# Fitting a helical minibinder to the toxin YhaV

The site studied here on the bacterial toxin YhaV posed a problem of mixed chemistry. Leucines, methionines and a tryptophan lay among histidines and charged side chains, so a binder had to cover greasy surface without stranding polar groups away from water.

The target sequence: MSAGKPEFLIIHGWTVFAHPLFLAQIEALARQVETLKQKNPSGYVKKNASKRLAAITKLAFDVIPQDPARSEYRQGGTLGDDHKHWFRAKFFQQYRLFFRYHAPSKVIVYAWVNDEDTKRAYESSDDAYRMFRKMLESGHPPDDWDQLLAEAKKESQRMQDSLARAPAMQR

The starting minibinder, 79 residues long: SIRENLKELKKIVDEGDAKKGMKLAEKLIKEWRKSKELTVENKHLMIYHLRRVIFLLEKGADKKIVEQSKEIIDKILAM

Folding the sequences together gives this model.
Amino acid sequence: MSAGKPEFLIIHGWTVFAHPLFLAQIEALARQVETLKQKNPSGYVKKNASKRLAAITKLAFDVIPQDPARSEYRQGGTLGDDHKHWFRAKFFQQYRLFFRYHAPSKVIVYAWVNDEDTKRAYESSDDAYRMFRKMLESGHPPDDWDQLLAEAKKESQRMQDSLARAPAMQR
Amino acid sequence: SIRENLKELKKIVDEGDAKKGMKLAEKLIKEWRKSKELTVENKHLMIYHLRRVIFLLEKGADKKIVEQSKEIIDKILAM
Repeated sequence: MSAGKPEFLIIHGWTVFAHPLFLAQIEALARQVETLKQKNPSGYVKKNASKRLAAITKLAFDVIPQDPARSEYRQGGTLGDDHKHWFRAKFFQQYRLFFRYHAPSKVIVYAWVNDEDTKRAYESSDDAYRMFRKMLESGHPPDDWDQLLAEAKKESQRMQDSLARAPAMQR
Repeated sequence: SIRENLKELKKIVDEGDAKKGMKLAEKLIKEWRKSKELTVENKHLMIYHLRRVIFLLEKGADKKIVEQSKEIIDKILAM
């Protein structure tokens, strides 16, 4: 049949998906880092965008799949009492990577990170939670697990292609 | 049309009317959620970008916020 990439990405026994929102963010950040690398091949790794991409990639495709149920990922009721099934991993001081997981099926879906170009919109961690709560209230990303997973599954090959092209994202 | 509505929003934002801008953006989000013409990905991204505009305008409509908001609207227009 195919000698190409597997249908789904499995890391530490967890099937990993990226929702279109998260995937678009990662692809944009990767393009930014590639531009920085072309301008300064020896110094680009020290740039903020490069550090953020490395941190996000390490969390999403290594650290979180080791155990997505870690207590440090619980945000409790910060997104509202009806959104406790959303988790987040912190990186650096103010960035949050939001995800859900389903233990019976061993699936993780990454949905959003407060990694925007403008600092004014996301100057504190409180801004990240407030923004993501509003996004959920408008249904984008969907809060419903079946819809969230279905939309992310469609992008599995696109996600894997992005990881293969970005050596800094491969670890 | 979507394009005409976004150009109207951009004009309101350029005029510094944060409250009117937020009201129009919320109206557009509601309309886009119901759209059968938008792809799933475009619907998510367009609504996300309008949420970014609303989030900025909640902080006021100073010169930097107006310019950043117009840049985000232009990203949607370029889609």

Every structure and binding outcome here was computed, not measured. Each variant was built on the best design so far, the incumbent, and compared with it. All mutations were in the binder, whose third helix supplied most of the interface.

## Along the third helix

In the computational screen, E41R was predicted to strengthen binding greatly. The glutamate had formed a salt bridge with target R158. Arginine instead paired with target E27 and E155 and rested against P20, gains that apparently outweighed lying beside the positive R158. This variant became the incumbent.

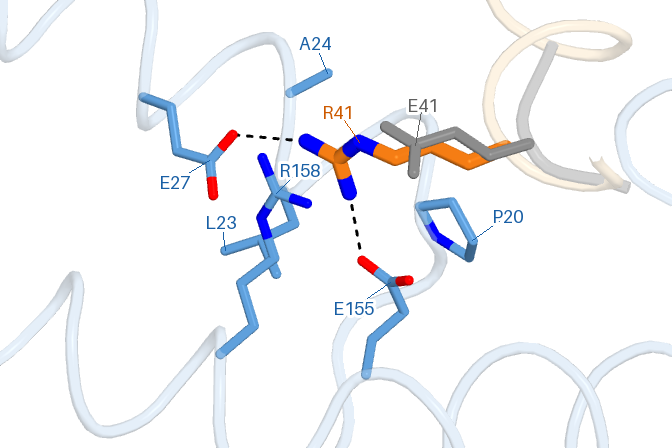
E41R, with the old side chain in gray, the new one in orange, and target residues including P20, E27, E155 and R158 in blue. Throughout, dashed lines are the polar contacts of just the one model drawn; a bond that most other predictions lack is treated as absent in the text.

The predicted consequence of R51H was stronger binding. Arginine had leaned on target M131. Histidine kept that contact, reached M135 and hydrogen-bonded to S138, suggesting that a compact ring suited this methionine patch better than a long, charged chain. The mutation was carried forward.

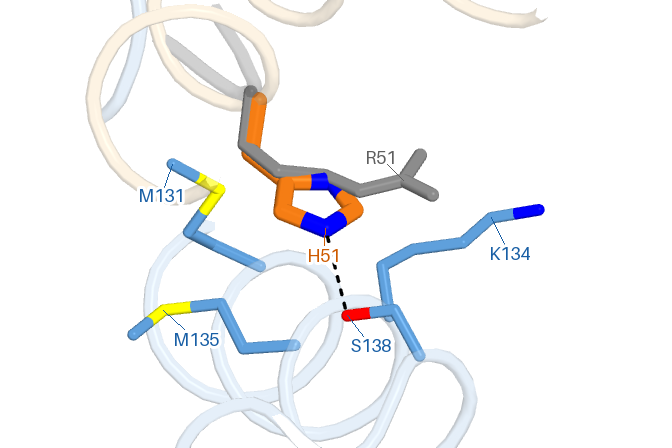
R51H beside target M131, K134, M135 and S138.

Per the model, E58T, K59E and I65S together impaired recognition of the target severely. Binder positions 58 and 59 lost their salt bridges to target R130 and D127, respectively, while position 65 on the fourth helix drew back from target R120. The losses may have added up, but no single mutation could be blamed. The incumbent stayed.

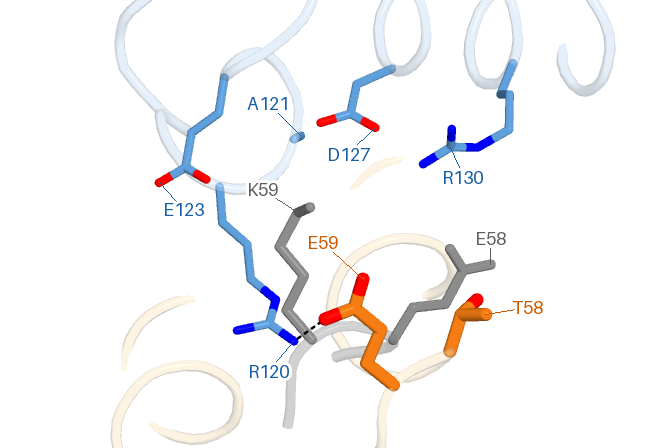
K59E and E58T near target R120, A121, D127 and R130.

Next came H51Q, F55I and K75Y, and predicted affinity worsened. Glutamine kept the hydrogen bond to target S138 but left the methionines. Isoleucine touched target M131 and K134, giving up the phenylalanine's contacts with A121, D127 and R130. Tyrosine forfeited the lysine's salt bridge to target D117. Any of these could have mattered, and none was kept.

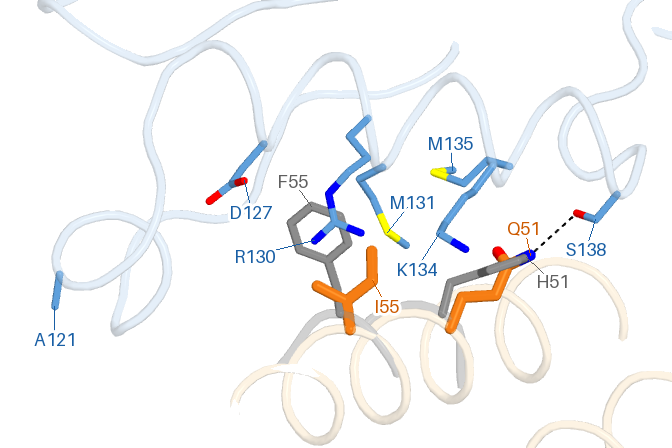
F55I and H51Q with target D127, R130, M131, M135 and S138.

## Around target L21 and H140

With L45V in the binder, the complex was expected to be about as stable as before. Leucine had nestled against target L21 and A24, which the shorter valine only grazed. Binder R41 picked up contact with A24, perhaps compensating. The incumbent was unchanged.

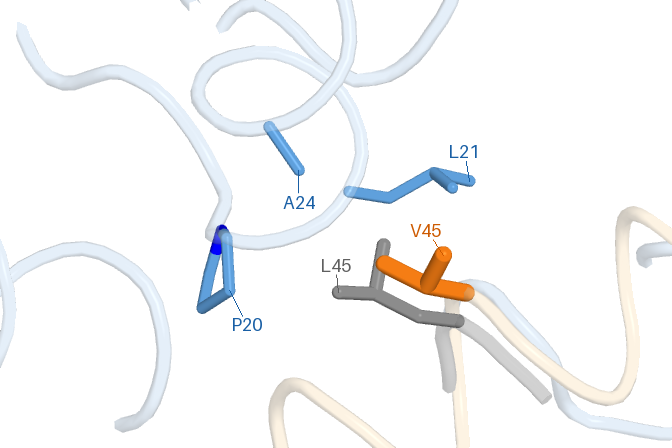
L45V facing target P20, L21 and A24.

The mutant combining L45V, I47A and Q68R showed enhanced binding in the model. Valine again skimmed the surface, and alanine still reached target H140. On the fourth helix, arginine turned a glancing contact with target D117 into a salt bridge. Binder Y48 also switched its hydrogen bond from target W112 to D115. Since L45V alone had been neutral, the gain probably involved one or both of the other mutations. All three entered the incumbent.

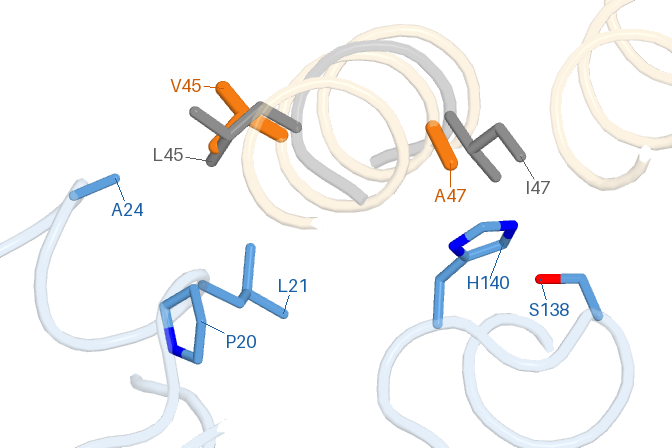
L45V and I47A with target L21, A24, S138 and H140.

The screen predicted that H44I would weaken binding. Histidine had sat among target H19, H140, P142 and E151, hydrogen-bonding to H140 and E151. Isoleucine, whose side chain cannot make such bonds, lay against target H19, P20 and L21. Greasy contact seemed a poor substitute for that polar network, and H44 stayed.

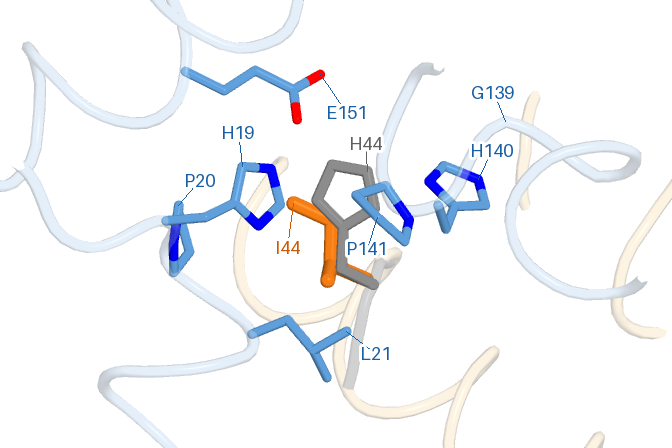
H44I among target H19, P20, L21, H140 and E151.

## The methionine patch and the charged edges

The modelled consequence of H51F was essentially preserved binding. Phenylalanine lay against target K134 and M135, as histidine did in the incumbent, and touched S138 without a hydrogen bond. This suggested that the ring's fit mattered more here than its polarity. Histidine was retained.

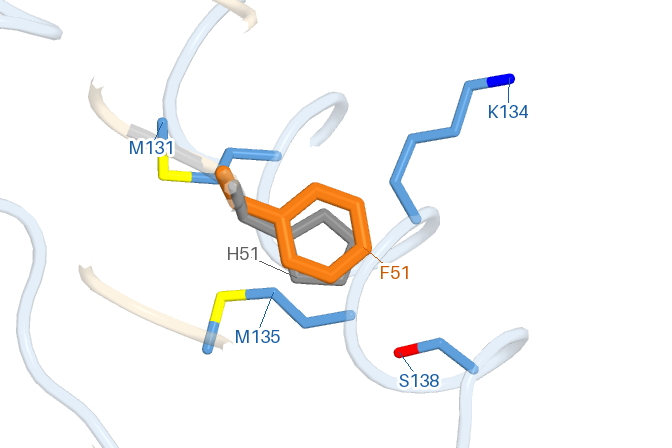
H51F next to target M131, K134, M135 and S138.

According to the model, R68K probably left recognition intact. Lysine only brushed target D117, where arginine had made a salt bridge. That bridge therefore looked dispensable, a reason not to credit it with the earlier triple variant's gain. The incumbent kept R68.

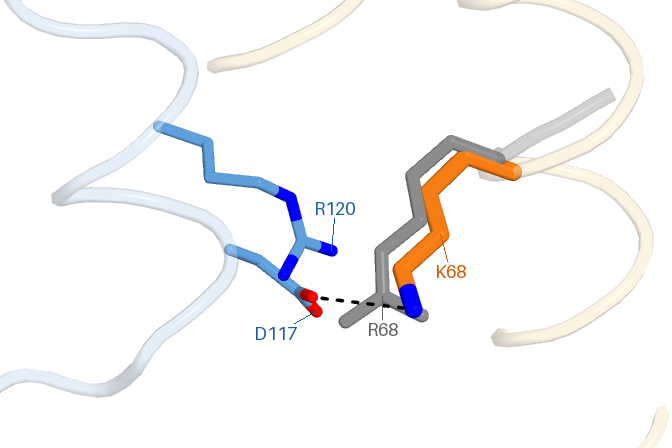
R68K near target D117 and R120.

With E58R, predicted affinity was maintained. The reversal replaced a salt bridge to target R130 with neighboring positive charges, so the contacts alone did not explain the tolerance. Water may have screened the charges at this edge. The mutation was not adopted.

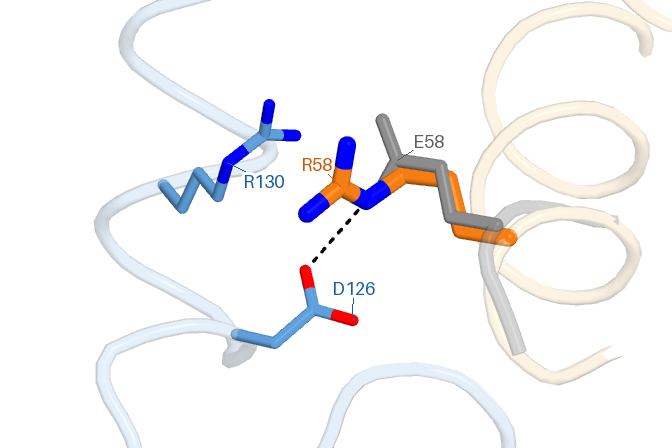
E58R beside target D126 and R130.

Once the binder acquired V40K, the complex was computed to be roughly as stable as the incumbent's. Valine had touched target E151, and lysine added a salt bridge to that contact. Exposed ion pairs often barely repay the cost of shedding water, which may have applied here. V40 remained.

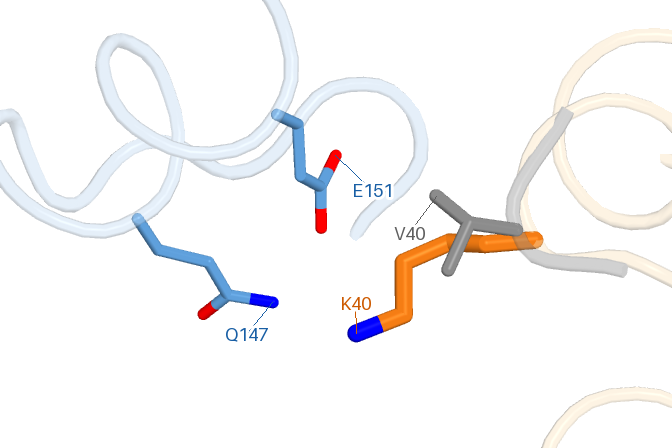
V40K with target Q147 and E151.

Mutant F55N had about the same predicted binding. Phenylalanine had spread across target D117, T118, D127 and R130, whereas asparagine hydrogen-bonded to R130 and touched M131. On so polar a surface, a hydrogen bond may have been a fair trade for the ring. The incumbent stood.

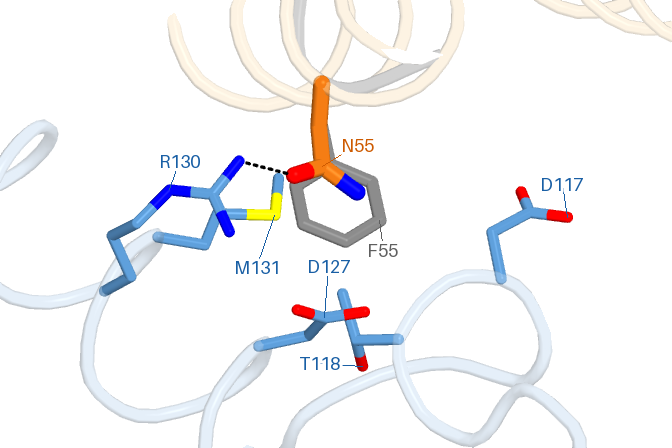
F55N among target D117, T118, D127, R130 and M131.

In the screen, E58D was predicted to leave binding about unchanged. The shorter acid lost the salt bridge to target R130 and scarcely reached that residue. Like the charge reversal, this implied that the pair contributed little by itself. E58 was kept.

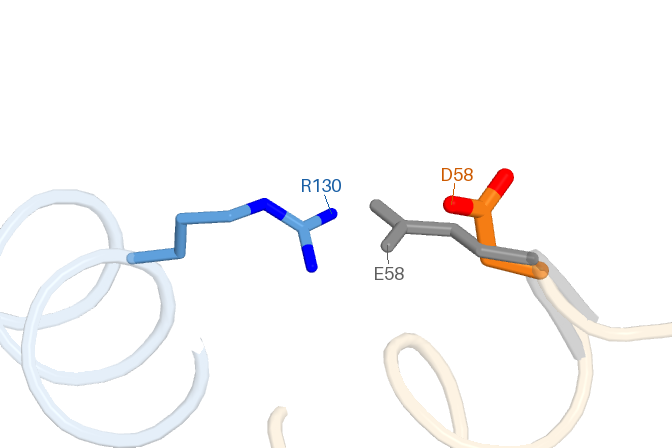
E58D opposite target R130.

## The H140 loop and neighboring surfaces

Combining H44I, I65S and R68K resulted in much weaker predicted binding. Isoleucine again lost the hydrogen bonds to target H140 and E151. Serine gained one to target R120, and this time lysine held the salt bridge to D117. H44I probably explained part of the drop, but the extra damage had no isolated cause, although binder R52 and L56 lost packing against target D115 and D117, respectively. The variant was set aside.

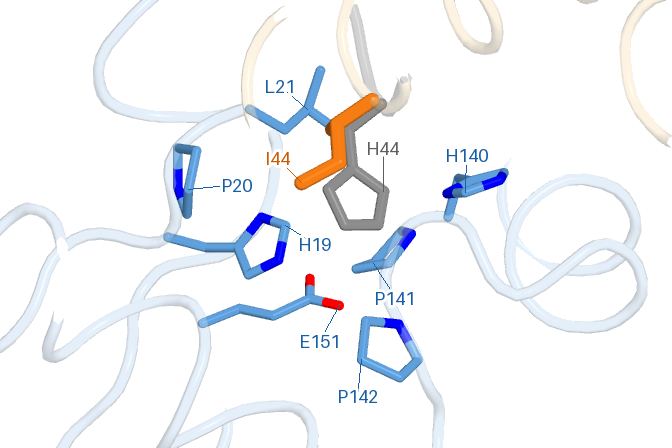
H44I in the triple variant, with target H19, L21, H140, P142 and E151.

Per the model, R33L impaired recognition. From the second helix, arginine had hydrogen-bonded to the backbone of target S138, while leucine merely rested against S138 and H140. Target H140 also changed its hydrogen-bonding partner from binder H44 to binder H51. The cost plausibly came from disturbing the polar grip on this loop, and R33 stayed.

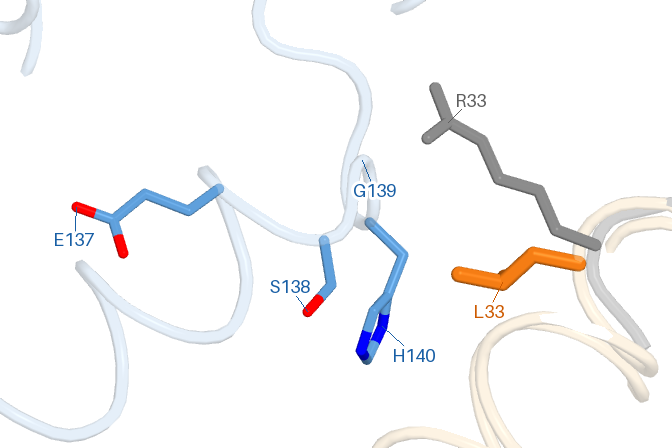
R33L alongside target E137, S138, G139 and H140.

With Y48I, computed affinity worsened. Tyrosine had contacted target L21, W112 and M135 while hydrogen-bonding to D115. Isoleucine kept L21 and M135 and touched H140, but lost W112 and D115. Hydrophobicity apparently could not replace the reach of a ring tipped with a hydroxyl, and the incumbent kept Y48.

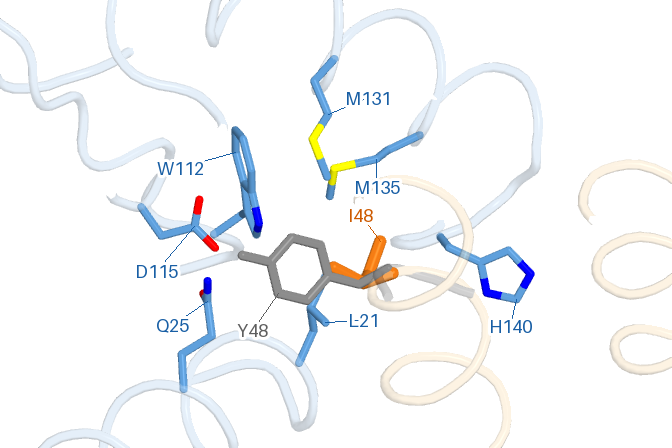
Y48I among target L21, W112, D115, M135 and H140.

## The whole interface

The best design carried E41R, L45V, I47A, R51H and Q68R. It was predicted to bind far better than the start, and its interface was modelled with confidence.

Its sequence: SIRENLKELKKIVDEGDAKKGMKLAEKLIKEWRKSKELTVRNKHVMAYHLHRVIFLLEKGADKKIVERSKEIIDKILAM

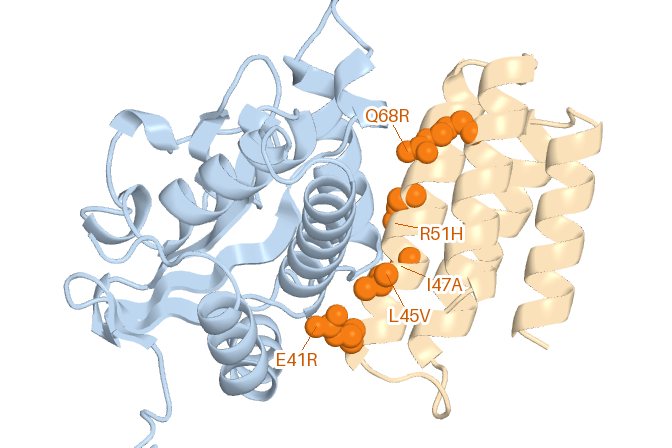
The final complex, with the target in pale blue, the binder in pale orange and side chains that differ from the start as orange spheres.

The predictions favored a binder anchored through its third helix. That meant arginine at 41 facing target E27 and E155, histidine at 44 bonding to target H140 and E151, and tyrosine at 48 reaching from target L21 and W112 to D115. Position 51 did best with a ring against target M135, either histidine or phenylalanine. From the second helix, arginine at 33 added a hold on the backbone of target S138.

Binder positions 40, 45, 55, 58 and 68 tolerated the single mutations tried, and adding or removing an edge salt bridge often made little predicted difference. The predictions argued against putting aliphatic side chains in place of the hydrogen-bonding residues at 33, 44 and 48, leaving an acid at 41, or stripping several contacts at once from the charged edge around target R120, D127 and R130.